# An antibody Fv against a flavodoxin domain-containing protein

The binder covers a surface of helices and loops on a flavodoxin domain-containing protein from Ligilactobacillus acidipiscis. Acidic side chains and lysines lie there among exposed backbone and nonpolar patches.

Target sequence: MIAVRYCSKSGNTKKVAKMIAEKLGVEAASIEEPLPDQVDKLYLGGAVHGKMYSDLRKYAEKIDPSQVSEVFMFGTSGGAFSIKTEFTKALSKSGVKIGDGSLFLHGFAPKIKADLNDKQIQELTDFVEATK

Starting design: VH: QVQLQESGPGLVKPSQTLSLTCTVSGYPIDIGFRGNWIRQHPGKGLEWIGYITGPGTTNYNPSLKSRVTISRDTSKNQFSLKLSSVTAADTAVYYCARIFGEEGYWGQGTLVTVSS VL: DVVMTQSPLSLPVTLGQPASISCRSSQSLTRSNGNSLLEWFQQRPGQSPRLLIYGGSNRYSGVPDRFSGSGSGTDFTLKISRVEAEDVGVYYCYQIASRPKTFGQGTKLEIK

All structures and outcomes here are computed, not measured in an assay. Binder residues are marked HC (heavy chain) or LC (light chain), and numbering is sequential along each chain. Each variant is built on, and compared with, the best design so far, called the template.

## CDR-H1 and the surface around target Y59

The first variant changes I to D at HC position 31 (CDR-H1) and L to P at LC position 37 (CDR-L1). Its predicted interaction with the target is greatly weakened. In the template, HC I31 rests against target I31, E32, D55, K58 and Y59, while LC L37 covers target P65 and G95. The variant has no reliable placement on the target. A carboxylate beside E32 and D55 may be repelled, but the proline could also be responsible.

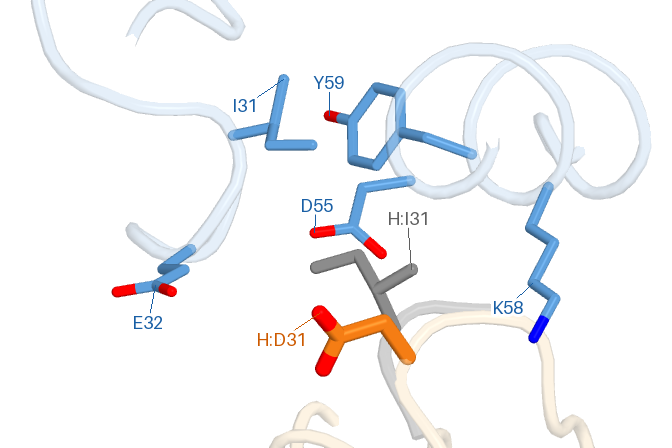
I to D at HC position 31, near target E32, D55 and Y59, with the old side chain gray, the new one orange and target residues blue. Only one of the repeated predictions is pictured each time, with dashes for its possible hydrogen bonds; the text counts only contacts that most of the models share.

The next variant pairs I to D at HC position 31 with E to D at HC position 103 (CDR-H3). Predicted affinity is sharply reduced. HC E103 lies against target K62 and forms a salt bridge with it, which a shorter aspartate might struggle to keep. Again the model finds no convincing arrangement. The shared HC D31 is the natural suspect, although it is never tested alone.

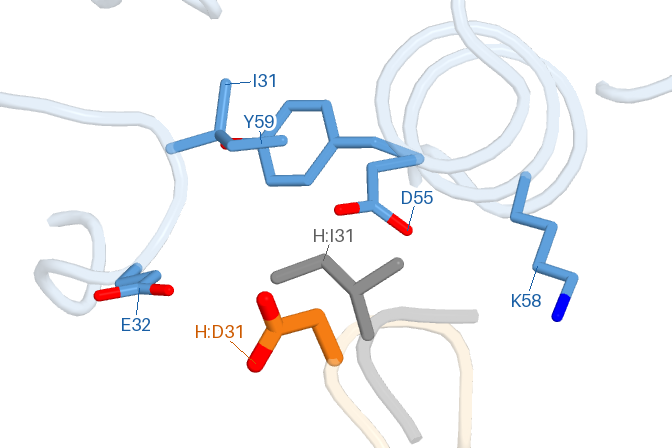
I to D at HC position 31, with target I31, E32, D55, K58 and Y59.

Now I to P at HC position 31 accompanies I to S at LC position 96 (CDR-L3). On this prediction, binding would be stronger. The proline keeps contact with target I31, D55 and Y59 but leaves E32 and K58. LC position 96 only grazes the target around D64 and S66, before and after. Elsewhere, HC T57 gains a hydrogen bond to the backbone of target L35. A compact, rigid ring may suit this patch, though the two changes cannot be separated. Both enter the template.

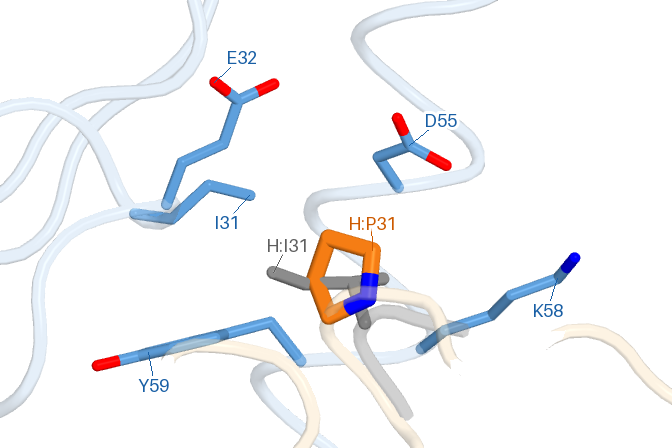
I to P at HC position 31, beside target I31, D55 and Y59.

In the variant with P to I at HC position 31 and P to Y at HC position 55 (CDR-H2), the modelled interaction is weakened. Isoleucine recovers its contacts with target E32 and K58, and the tyrosine touches E32 and Y59 where proline touched E32 and E33. Across the interface, LC R31 leaves target G95 and LC N33 loses its hydrogen bond to the backbone of target S92. The bulkier pair may tilt the binder, and the template keeps both prolines.

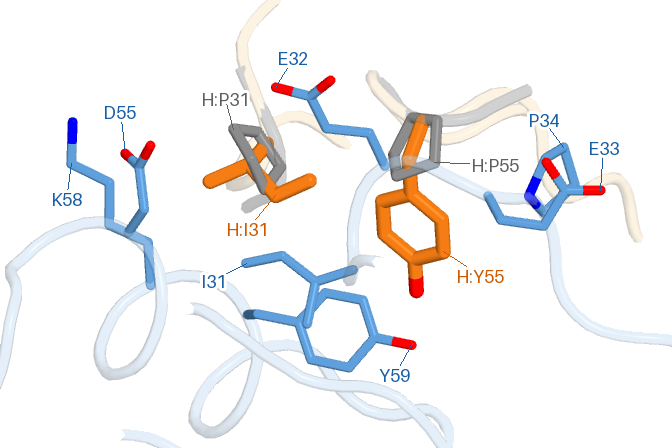
P to I at HC position 31 and P to Y at HC position 55, near target E32, E33, D55 and Y59.

## The region around target K62

With T to S at HC position 57 (CDR-H2) and F to H at HC position 100 (CDR-H3), expected affinity is reduced. Serine preserves the hydrogen bond to the backbone of target L35. However, HC F100 sits against target K62, P65 and S94, whereas histidine only brushes this region. The smaller, more polar ring probably fills the space less well, though the serine may contribute.

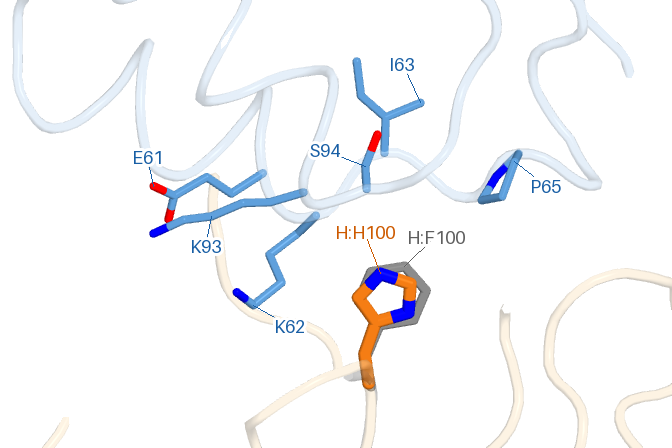
F to H at HC position 100, with target K62, P65 and S94.

Combining P to S at HC position 31 with F to H at HC position 100 would, on this prediction, make binding much weaker. The histidine again makes only glancing contact. The serine hydrogen-bonds to the backbone of target D55 and still touches Y59, but no longer packs against target I31. Since the previous variant shares the histidine and template, serine appears more costly at HC position 31 than at 57. Neither variant is kept.

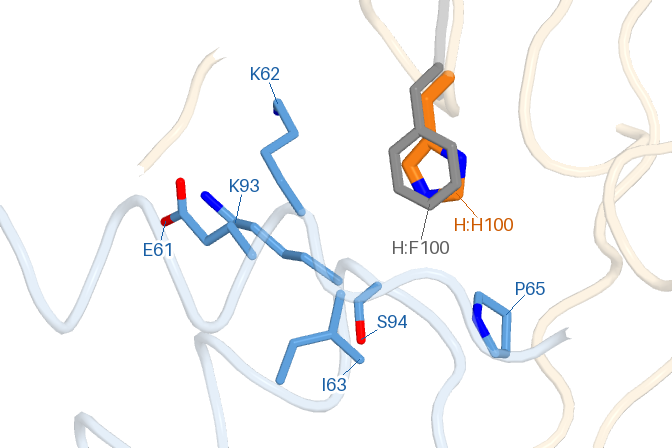
F to H at HC position 100, among target E61, I63, P65, K93 and S94.

In the variant with R to H at HC position 34 (CDR-H1), the computed interaction is strengthened. Both residues hydrogen-bond to the backbone of target K62, but histidine leans on K62 where arginine leaned on D64. HC F100 shifts from target P65 toward D64. A shorter, largely neutral side chain may sit more comfortably beside the lysine. This change joins the template.

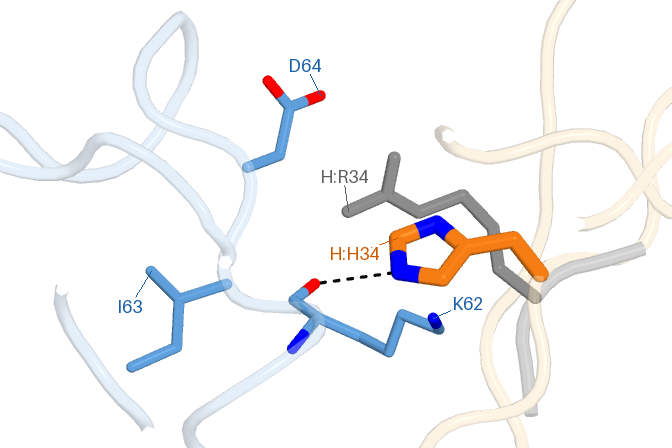
R to H at HC position 34, beside target K62, I63 and D64.

## CDR-L1 and the edge at target G95

After N to T at HC position 59 (CDR-H2) and R to I at LC position 31 (CDR-L1), predicted affinity is essentially unchanged. HC position 59 trades a hydrogen bond with target D64 for one with D37, and isoleucine lies against target G95 as arginine does. One polar contact seems to replace another, and the G95 contact apparently needs no charge. The template stays as it is.

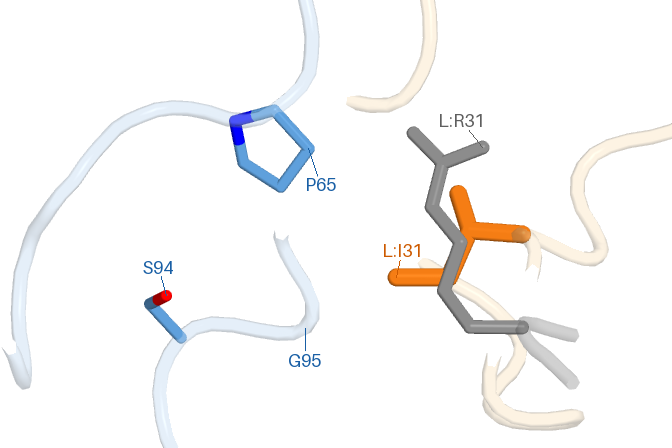
R to I at LC position 31, near target P65, S94 and G95.

The following variant changes N to V at LC position 35 (CDR-L1) and Y to H at LC position 60 (CDR-L2). Binding is predicted to be stronger. Valine gives up asparagine's hydrogen bond to the backbone of target S92 and settles against G95, whose lack of a side chain allows a close approach. LC R31 gains a hydrogen bond to the G95 backbone, and HC E102 a salt bridge with target K62. Neither residue at LC position 60 holds a lasting contact, so valine is the likelier cause, but it is not isolated. Both changes are carried forward.

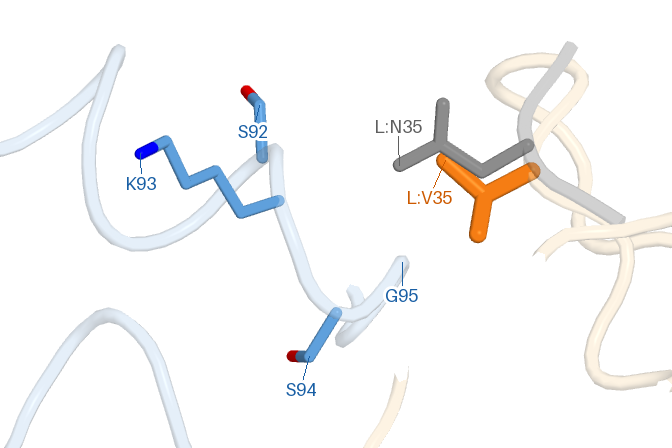
N to V at LC position 35, with target S92, K93, S94 and G95.

## The heavy-chain loops and the target's acidic stretches

In the variant with T to L at HC position 57, the predicted interaction is greatly weakened. Threonine nestles against target P34 and L35 and hydrogen-bonds to the L35 backbone. Leucine has no hydroxyl and lies against target D37 instead. The salt bridge from HC D30 to target K58 also disappears, as does the hydrogen bond from HC H34 to target K62. This suggests that the larger side chain displaces the neighbouring loop, and threonine stays.

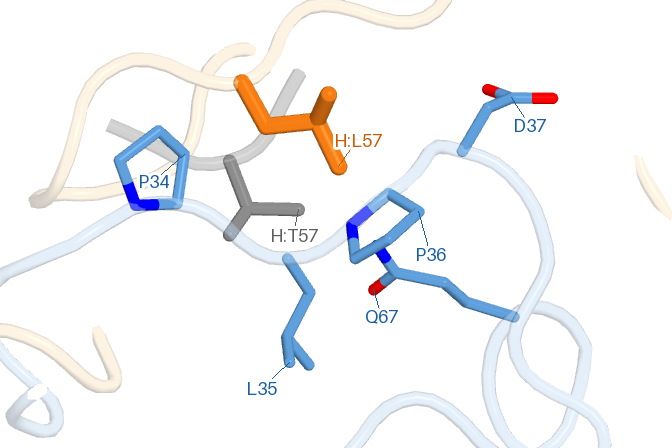
T to L at HC position 57, near target P34, L35 and D37.

After F to V at HC position 100 and R to K at LC position 99 (CDR-L3), modelled affinity is sharply reduced. In the template, HC F100 contacts target K62, I63, D64 and S94. LC R99 forms a salt bridge with target D37 and hydrogen-bonds to its backbone and to Q38. The variant yields no dependable complex. Valine lacks the ring's reach and lysine lacks arginine's broad hydrogen-bonding head, so either could be responsible. Neither is retained.

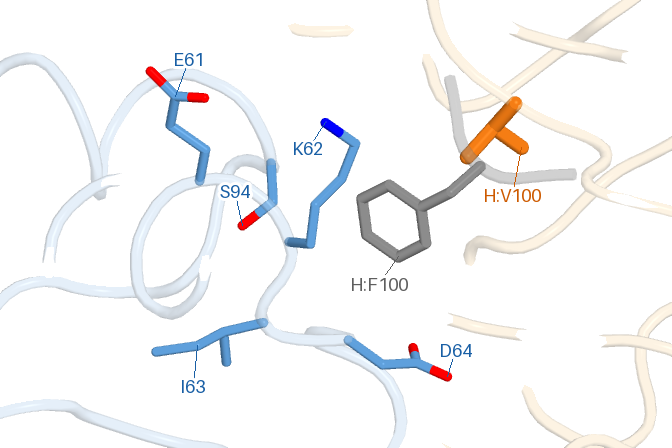
F to V at HC position 100, with the variant laid onto the template's pose beside target K62, I63, D64 and S94.

On this prediction, H to R at HC position 34 would make binding weaker. Arginine keeps the hydrogen bond to the K62 backbone and regains contact with target D64. However, HC N59 loses its hydrogen bond to D64, HC F100 leaves target I63, and framework residue HC K65 loses its salt bridge with target D37. The longer side chain may crowd its neighbours, consistent with the earlier forward change. Histidine remains.

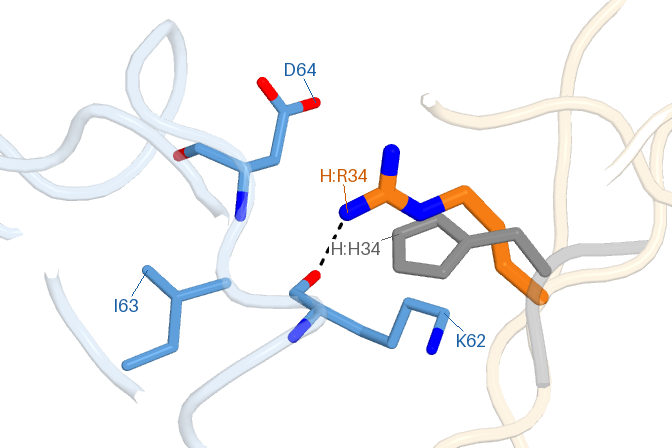
H to R at HC position 34, with target K62, I63 and D64.

In the variant with T to P at HC position 57, the computed interaction is much weakened. Proline still touches target P34 but, having neither a hydroxyl nor a backbone NH, cannot donate a hydrogen bond to L35. HC P31 and HC P55 also lose contact with target Y59. As with leucine, loss of the L35 bond plausibly unsettles the loops, so the template is retained.

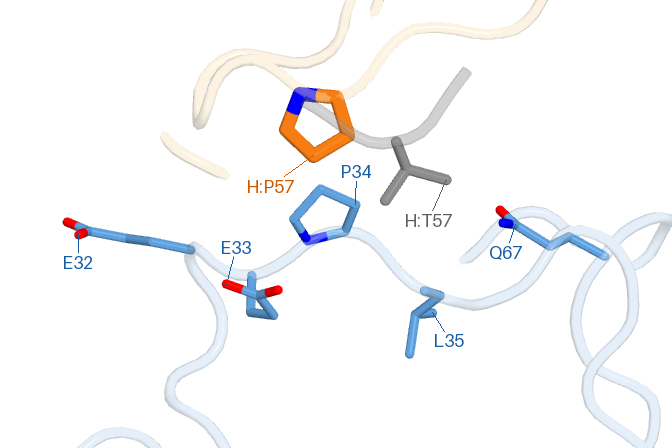
T to P at HC position 57, beside target P34 and L35.

After P to L at HC position 31, expected affinity is reduced. Proline lies against target D55 and Y59, whereas leucine contacts target I31, E32 and D55 and leaves Y59. The salt bridge from HC E102 to target K62 is lost as well. Nonpolar character alone is evidently not enough, and proline's compactness or rigidity probably matters. The change is dropped.

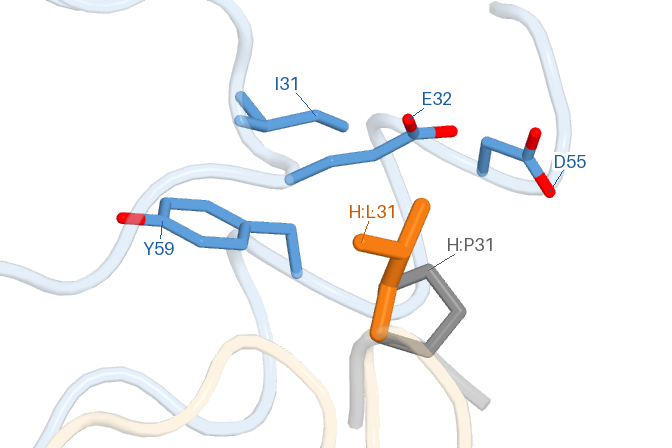
P to L at HC position 31, with target I31, E32, D55 and Y59.

## What the target asks of a binder

The best design carries P31 and H34 in the HC and V35, H60 and S96 in the LC. It is predicted to bind far better than the starting design, with a confidently modelled interface.

Final design: VH: QVQLQESGPGLVKPSQTLSLTCTVSGYPIDPGFHGNWIRQHPGKGLEWIGYITGPGTTNYNPSLKSRVTISRDTSKNQFSLKLSSVTAADTAVYYCARIFGEEGYWGQGTLVTVSS VL: DVVMTQSPLSLPVTLGQPASISCRSSQSLTRSNGVSLLEWFQQRPGQSPRLLIYGGSNRHSGVPDRFSGSGSGTDFTLKISRVEAEDVGVYYCYQSASRPKTFGQGTKLEIK

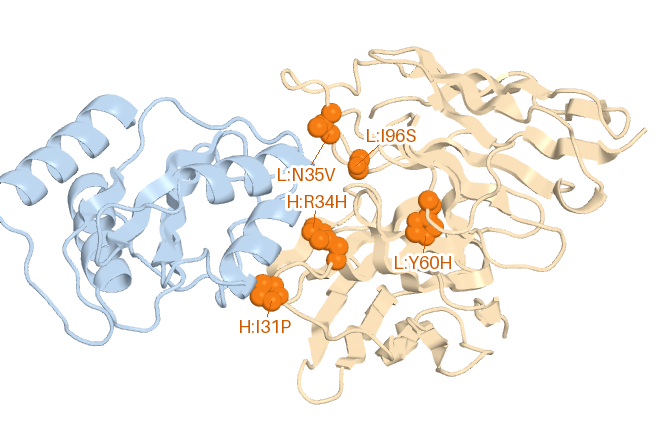
The whole final complex, with the target pale blue, the binder pale orange and side chains that differ from the start as orange spheres.

The predictions favor a compact proline at HC position 31 against target D55 and Y59, and histidine over arginine at HC position 34 for the K62 backbone. HC position 57 appears to need a small hydrogen-bond donor, such as threonine, for the L35 backbone. Phenylalanine at HC position 100 and valine at LC position 35 suit the surfaces near target K62 and G95, although both are judged only in paired changes.

Complementary charges surround these contacts in the model: HC D30 meets target K58, HC E102 and E103 meet K62, HC K65 and LC R99 meet D37, and LC K101 meets D64. HC position 59 and LC position 31 appear more tolerant.

The clearest changes to avoid are leucine or proline at HC position 57, leucine at HC position 31 and arginine at HC position 34. With less certainty, the predictions also disfavor aspartate or serine at HC position 31 and smaller residues at HC position 100.